# Mutational analysis of a minibinder against ribonuclease VapC

The target is ribonuclease VapC from Thermoproteus. Its largely helical binding site combines a leucine-rich surface with charged side chains, and the binder is a 72-residue minibinder. All structures and changes in binding described here are computed predictions, not measurements.

Target sequence: MRLAVDTSVVLATLEGTTDALLEYAKRGWRLYITEYNLTEVMYVLCRRLGAEAARRAVERLLNSRTLRPYPAADLHGEAAMCKCRHAISLPDCYTIALARRLNTRALFMREKELEKALKRGELADIVQFV

Starting binder sequence: NIKEINDEEAKETIEKIKQKVEEAKDNEEIRKIVLTFGILRLEYLLTQKNISEEVKKEIREAIRSLLDQLDN

Here is the predicted structure of the unmutated complex.
Amino acid sequence: MRLAVDTSVVLATLEGTTDALLEYAKRGWRLYITEYNLTEVMYVLCRRLGAEAARRAVERLLNSRTLRPYPAADLHGEAAMCKCRHAISLPDCYTIALARRLNTRALFMREKELEKALKRGELADIVQFV
Amino acid sequence: NIKEINDEEAKETIEKIKQKVEEAKDNEEIRKIVLTFGILRLEYLLTQKNISEEVKKEIREAIRSLLDQLDN
């Protein structure tokens, strides 16, 4: 059982807005994040917490193996096609590209641009909200 | 939502994490996961503006305890 996890879910878990990442991990799900989305986690945490705290948080996530990094280099083409076809952010497109590569779903916090895409009949086979 | 965590909410978070660790005591794999996320959540709380230094001291003590459990 595998899931591709978006930046938004990692940040929401650290902020206490959701327990979803913890609950999936407790159920034995293998949780993957692209290196591109990890960079986004790092810089958002850096702006909020400072560089030292951001580095420690990401190191702890990776060392625990509850969140597994996936090389972004393998996903550039698929992420670009996603961005070309859908009016959503590039980081979201990397998470979707990862989910397609792993033949699974992409887990997101609800956001307006993804909801609009779903209403247009786009990405329903891949997007899963917390 | 996002987040103006205060002293009372921080103390509640500490207690909830301790409870989850105790509930996982018989499953080492789950216990390590709960400890890891507990430490991450508490480290995030240390950066909140609305938490007093007194409660931040409690948070640091809780982090140390969880780290000891994770590393041992």

The starting binder engages mainly through its second helix, from Ile30 to Thr47, while Lys20 in its first helix forms a salt bridge with target Asp19. Each trial modifies the incumbent, the best design so far, and is compared with it.

## p.Ile33Lys

The p.Ile33Lys mutation is predicted to be tolerated, and the incumbent is retained. Binder Ile33, in the second helix, rests against target Ala25 and Lys26. Lysine gives up the latter, but hydrogen bonds to the backbone of target Ala25 and reaches Thr66, an exchange that appears roughly even.

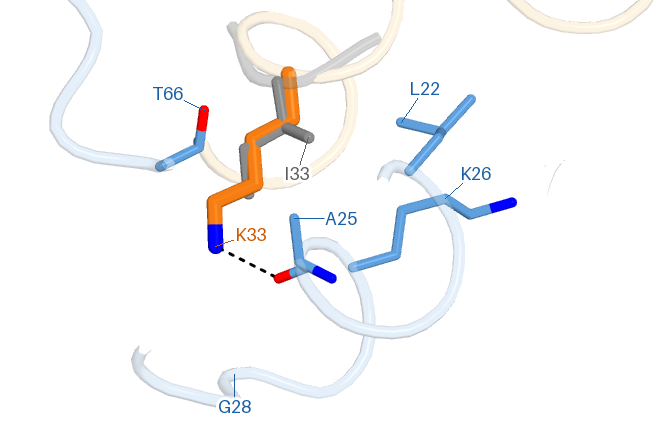
The p.Ile33Lys site, with the old side chain in gray, the new in orange, and target residues including Ala25, Lys26 and Thr66 in blue. In every panel, a dashed line is a polar contact in that particular model; the discussion ignores those that don't recur across predictions.

## p.Lys3Arg + p.Tyr44Lys

The pair p.Lys3Arg + p.Tyr44Lys scores far below the incumbent. Binder Tyr44, in the second helix, covers target Leu14, Glu15 and Leu49. Lysine forms a salt bridge with target Glu15 and meets Arg48, but leaves both leucines. Binder loop position 3 loses only a glancing contact, so lost hydrophobic packing is the likelier cause.

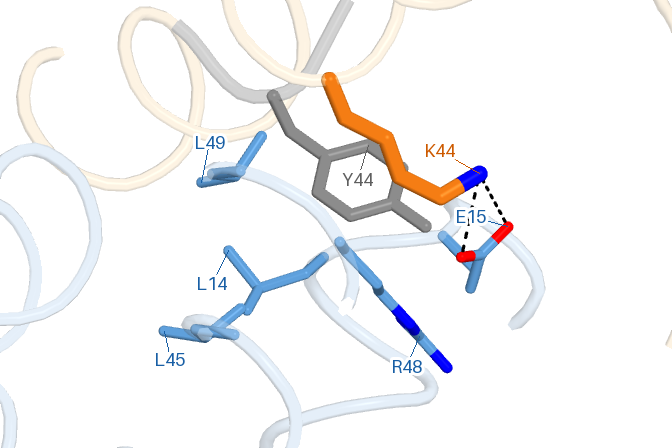
The p.Tyr44Lys site beside target Leu14, Glu15, Arg48 and Leu49.

## p.Asn1Tyr

With p.Asn1Tyr, the design scores below the incumbent. The binder's terminal asparagine has no stable partner, and tyrosine merely grazes target Glu15. Contacts are gained elsewhere, so the interface offers no clear explanation.

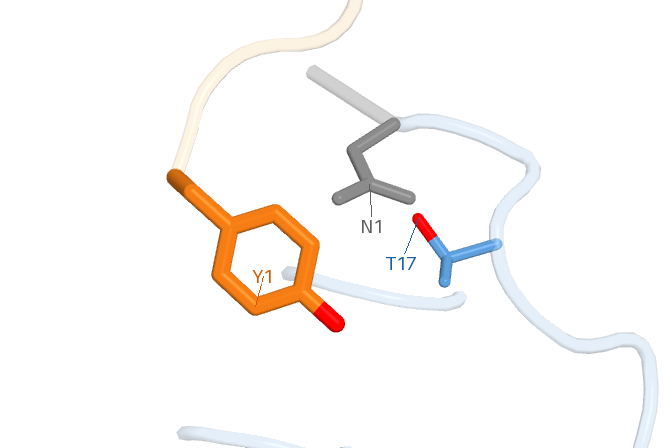
The p.Asn1Tyr site near target Thr17, with the old binder superposed on the new pose.

## p.Glu23Ala

The p.Glu23Ala variant scores about level with the incumbent and is not adopted. Neither side chain at this first-helix position engages the target steadily, which is consistent with a neutral result.

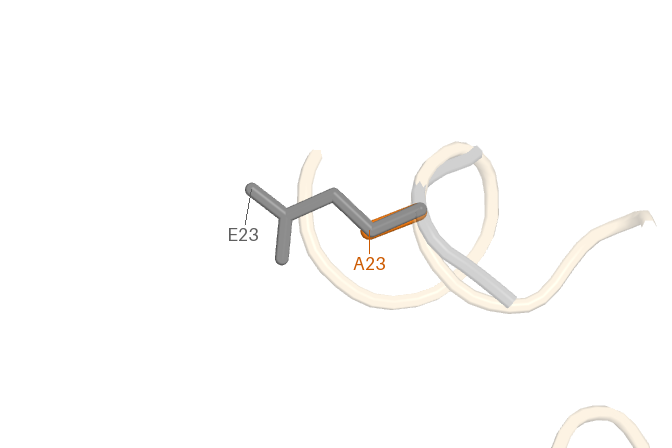
The p.Glu23Ala site, with no target residue near enough to draw.

## p.Asn1Lys + p.Phe37Lys

Combining p.Asn1Lys + p.Phe37Lys is predicted to be severely damaging, and the variant cannot be placed reliably on the target. Binder Phe37, midway along the second helix, occupies a pocket formed by target Thr13, Leu21, Leu22 and Thr66. Burying a charge there would probably be costly, although a contribution from the otherwise unengaged binder terminus cannot be excluded.

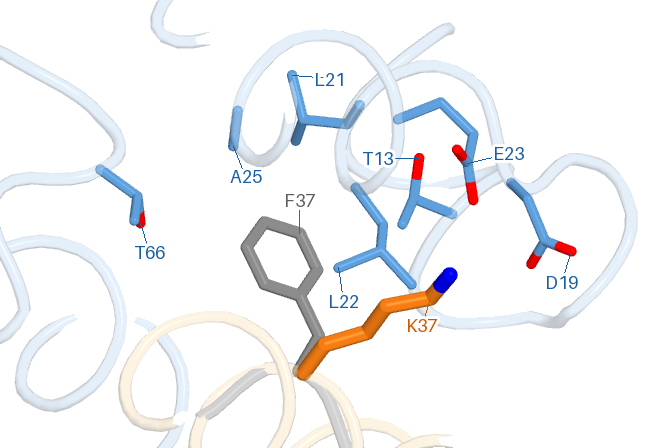
The p.Phe37Lys site, superposed on the earlier pose, among target Thr13, Leu21, Leu22 and Thr66.

## p.Ile30Lys + p.Leu40Phe + p.Arg41Pro

The p.Ile30Lys + p.Leu40Phe + p.Arg41Pro variant scores far below the incumbent. The pose shifts, and binder residue 30 leaves target Lys26. Binder Leu40 lies among target Leu14, Ala57, Arg60 and Leu61, whereas phenylalanine trades the last two for Leu45 and Leu49. Proline removes the hydrogen bonds from binder Arg41 to the target backbone at Leu14 and Glu15, and may also distort the helix.

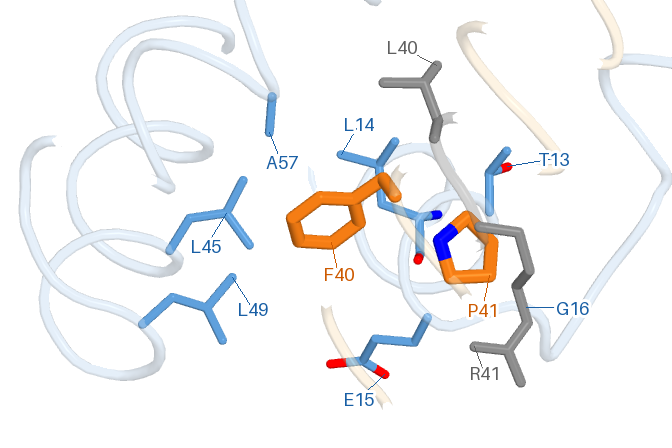
The p.Leu40Phe + p.Arg41Pro sites with target Leu14, Gly16, Leu45 and Leu49.

## p.Thr36Pro + p.Leu40Ile + p.Arg41Tyr

The set p.Thr36Pro + p.Leu40Ile + p.Arg41Tyr is predicted to be highly damaging and yields no dependable pose. In the incumbent, binder Thr36 sits against target Arg60 and Ser64. Proline here could disrupt the binding helix, while tyrosine may fail to replace the hydrogen bonds of binder Arg41. The effects of the mutations cannot be separated.

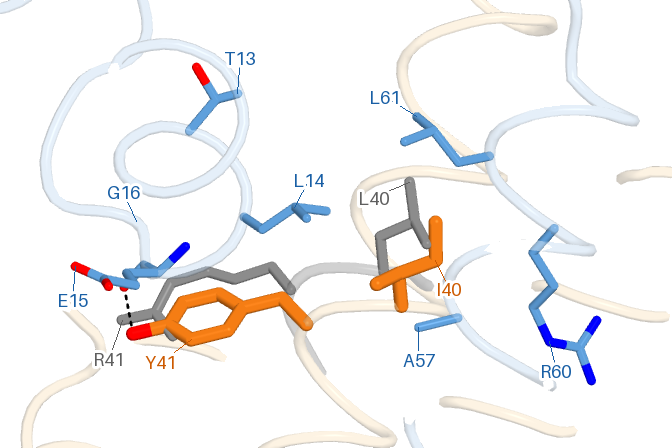
The p.Leu40Ile + p.Arg41Tyr sites with target Leu14, Glu15, Ala57 and Arg60.

## p.Leu40Ala + p.Arg41Ala + p.Tyr44Arg

A design carrying p.Leu40Ala + p.Arg41Ala + p.Tyr44Arg scores far below the incumbent. Both alanines only brush target Leu14, forfeiting the packing and hydrogen bonds of the longer side chains. Binder Arg44 leaves the target leucines and approaches target Arg48, so charge repulsion probably compounds the loss.

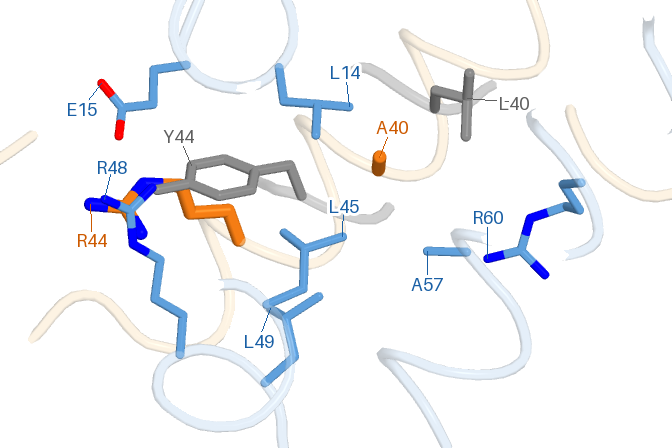
The p.Leu40Ala + p.Tyr44Arg sites with target Leu14, Glu15, Arg48 and Leu49.

## p.Arg41Glu + p.Glu43Ser

Together, p.Arg41Glu + p.Glu43Ser are predicted to be strongly damaging, with no credible bound arrangement. Glutamate's side chain cannot donate the hydrogen bonds that binder Arg41 makes, and would bring negative charge near target Glu15. Serine cannot preserve the salt bridge between binder Glu43 and target Arg60. Either change could contribute.

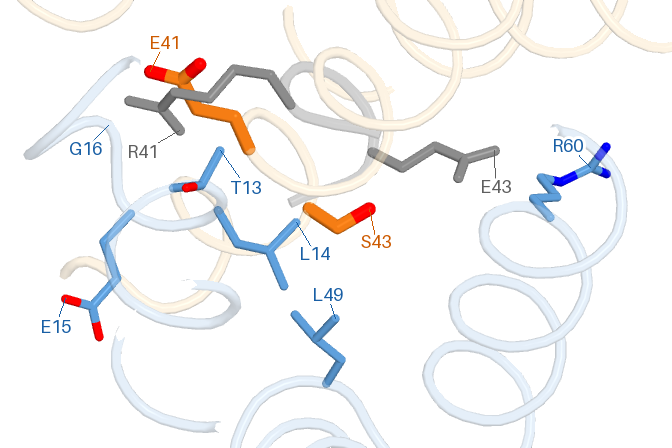
The p.Arg41Glu + p.Glu43Ser sites with target Leu14, Glu15 and Arg60.

## p.Phe37Tyr

The p.Phe37Tyr variant scores far above the incumbent and replaces it. Tyrosine keeps the ring's contacts with target Thr13, Leu21, Leu22 and Thr66, reaches Leu61, and hydrogen bonds to Thr66. The gain belongs to this mutation alone, and plausibly arises because the added hydroxyl finds a polar partner without sacrificing packing.

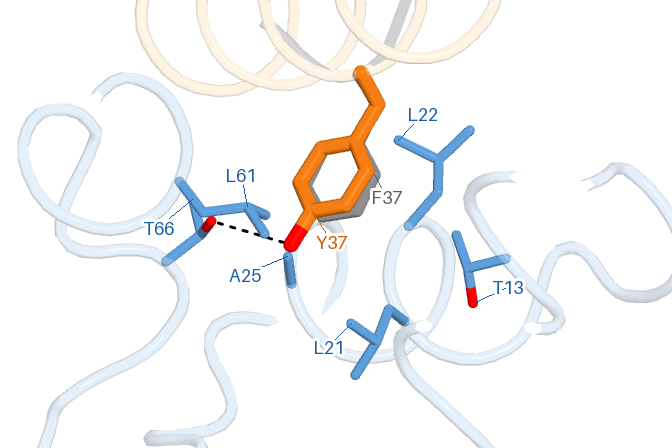
The p.Phe37Tyr site among target Thr13, Leu21, Leu22, Leu61 and Thr66.

## p.Thr36Val + p.Leu40Thr + p.Arg41His

The combination p.Thr36Val + p.Leu40Thr + p.Arg41His is predicted to be advantageous and is carried forward. Binder residue 36 moves from target Ser64 to Arg60 and Leu61, where valine can meet nonpolar atoms. Binder Thr40 releases target Leu61 but retains Leu14 and Ala57 and hydrogen bonds to Arg60. Binder His41 keeps the hydrogen bond to the backbone of target Glu15, though not that to Leu14. The substitutions may complement one another, and none can be credited individually.

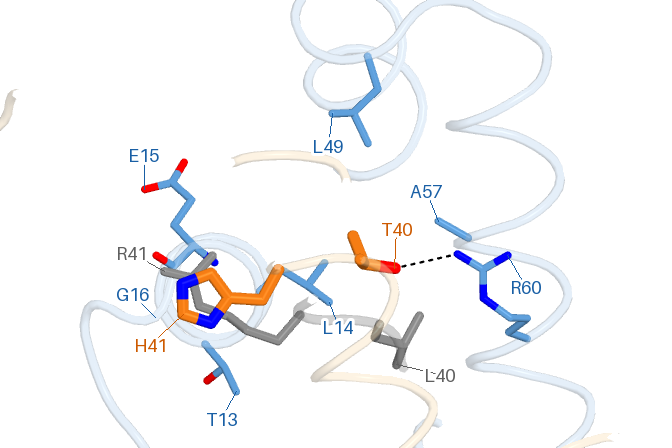
The p.Leu40Thr + p.Arg41His sites with target Leu14, Glu15, Ala57 and Arg60.

## p.Ile33Ala + p.Glu61Ala

The pair p.Ile33Ala + p.Glu61Ala is predicted to be tolerated, leaving the incumbent in place. Shortening binder Ile33 reduces its contact with target Thr66 to a light touch, while binder position 61, in the third helix, has no steady partner in either form. New interactions, including a salt bridge from binder Glu29 to target Arg68, may offset any loss.

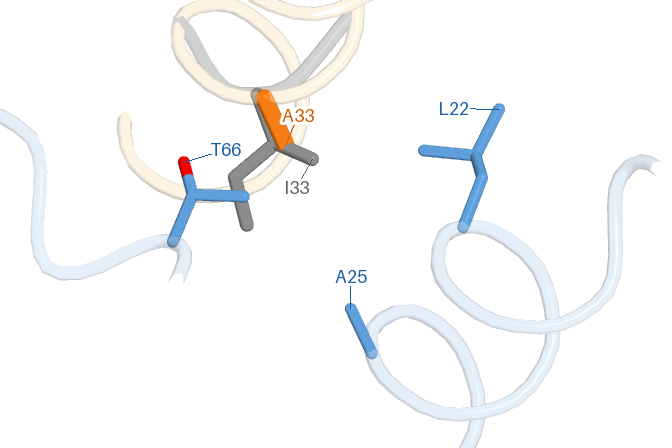
The p.Ile33Ala site beside target Leu22, Ala25 and Thr66.

## p.Val36Gln + p.Thr40Tyr + p.Glu43Ile

With p.Val36Gln + p.Thr40Tyr + p.Glu43Ile, the design scores far below the incumbent and has no reliable pose. The replaced residues all engage target Arg60, through packing, a hydrogen bond and a salt bridge respectively. Isoleucine removes the complementary charge, and the larger glutamine and tyrosine may crowd the interface.

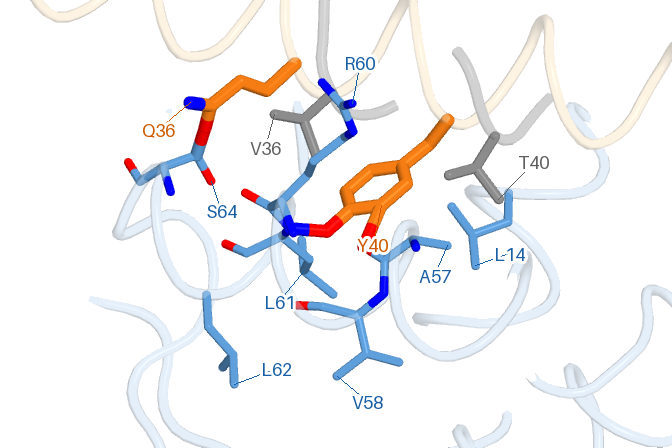
The p.Val36Gln + p.Thr40Tyr sites with target Leu14, Ala57, Arg60 and Leu61.

## p.Tyr37Leu + p.Tyr44Leu

The p.Tyr37Leu + p.Tyr44Leu variant scores above the incumbent and succeeds it. By this stage binder Tyr37 contacts target Thr13, Leu14, Leu21, Leu61 and Thr66 without its earlier hydrogen bond, and leucine retains only Thr13. Binder Tyr44 meets just target Glu15 and Arg48, to which leucine adds Leu14, Leu45 and Leu49. Better coverage of this hydrophobic patch may outweigh the pocket contacts lost, but neither mutation is tested alone.

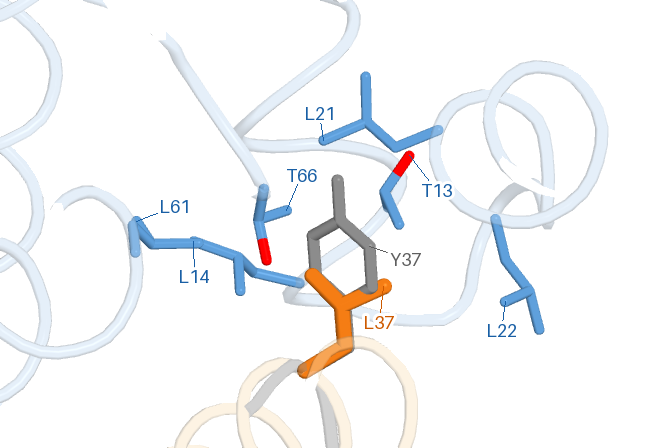
The p.Tyr37Leu site among target Thr13, Leu14, Leu21, Leu61 and Thr66.

## p.Val36Trp

On its own, p.Val36Trp is predicted to be severely damaging. Tryptophan stays against target Arg60 but exchanges Leu61 for Ser64. Binder His41, Glu43 and Leu70 also lose contact with target Gly16, Leu49 and Arg60 respectively, suggesting that the bulky ring prevents close seating.

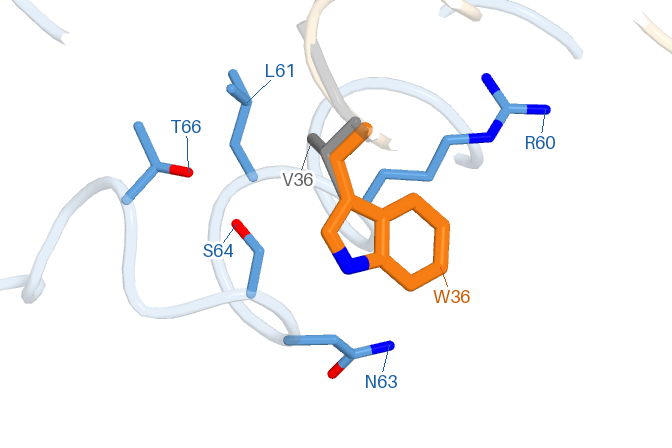
The p.Val36Trp site beside target Arg60, Leu61 and Ser64.

## p.His41Tyr + p.Leu44Ala + p.Leu70Val

The set p.His41Tyr + p.Leu44Ala + p.Leu70Val scores far below the incumbent. Tyrosine preserves histidine's packing against target Leu14, Glu15 and Gly16, but binder Ala44 only skims target Leu49. Binder residue 70, in the third helix, loses target Arg60, and the hydrogen bond from binder Thr40 disappears. Uncovering the leucine patch and loosening the hold on that arginine are both plausible causes.

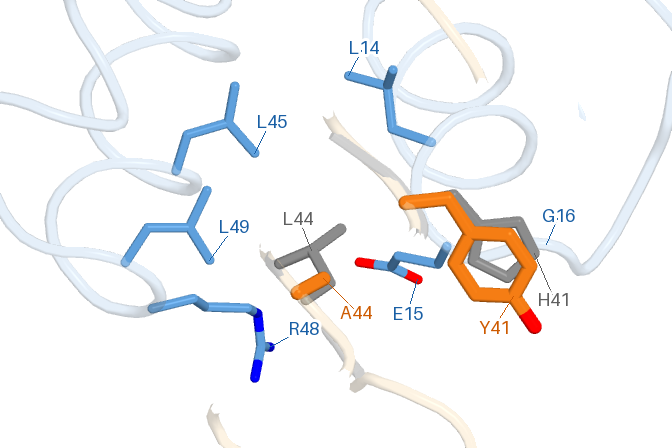
The p.His41Tyr + p.Leu44Ala sites with target Leu14, Glu15, Leu45 and Leu49.

## The resulting design and the preferences of the site

The best design carries p.Thr36Val + p.Phe37Leu + p.Leu40Thr + p.Arg41His + p.Tyr44Leu. It scores far above the starting binder, and its interface is predicted with confidence.

Final binder sequence: NIKEINDEEAKETIEKIKQKVEEAKDNEEIRKIVLVLGITHLELLLTQKNISEEVKKEIREAIRSLLDQLDN

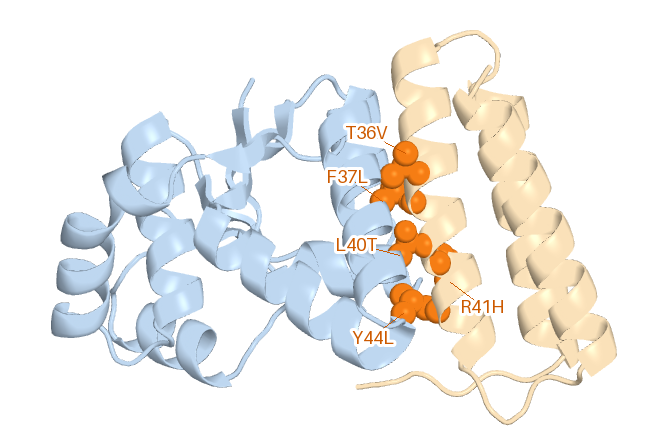
The final complex, with the target in pale blue, the binder in pale orange, and side chains that differ from the start as orange spheres.

The predictions favor an interface carried by binder positions 36, 37, 40, 41, 43 and 44. They support a compact side chain such as valine at 36 and leucine at 44, facing the target's leucines. At binder position 37, tyrosine gives the only isolated gain, although leucine serves when paired with Leu44, so an aromatic ring is not obligatory. The favored polar residues are binder Thr40 and Glu43 against target Arg60, and binder His41 against target Leu14 to Gly16, though the evidence for these comes from combined mutations. Binder positions 23, 33 and 61 appear permissive.

The predictions disfavor great bulk at binder position 36. Less certainly, because the changes occur in combinations, they also disfavor aromatic residues at 40, positive charge at 37 or 44, negative charge at 41, loss of the acid at 43, alanine at 40, 41 or 44, and proline within the binding helix.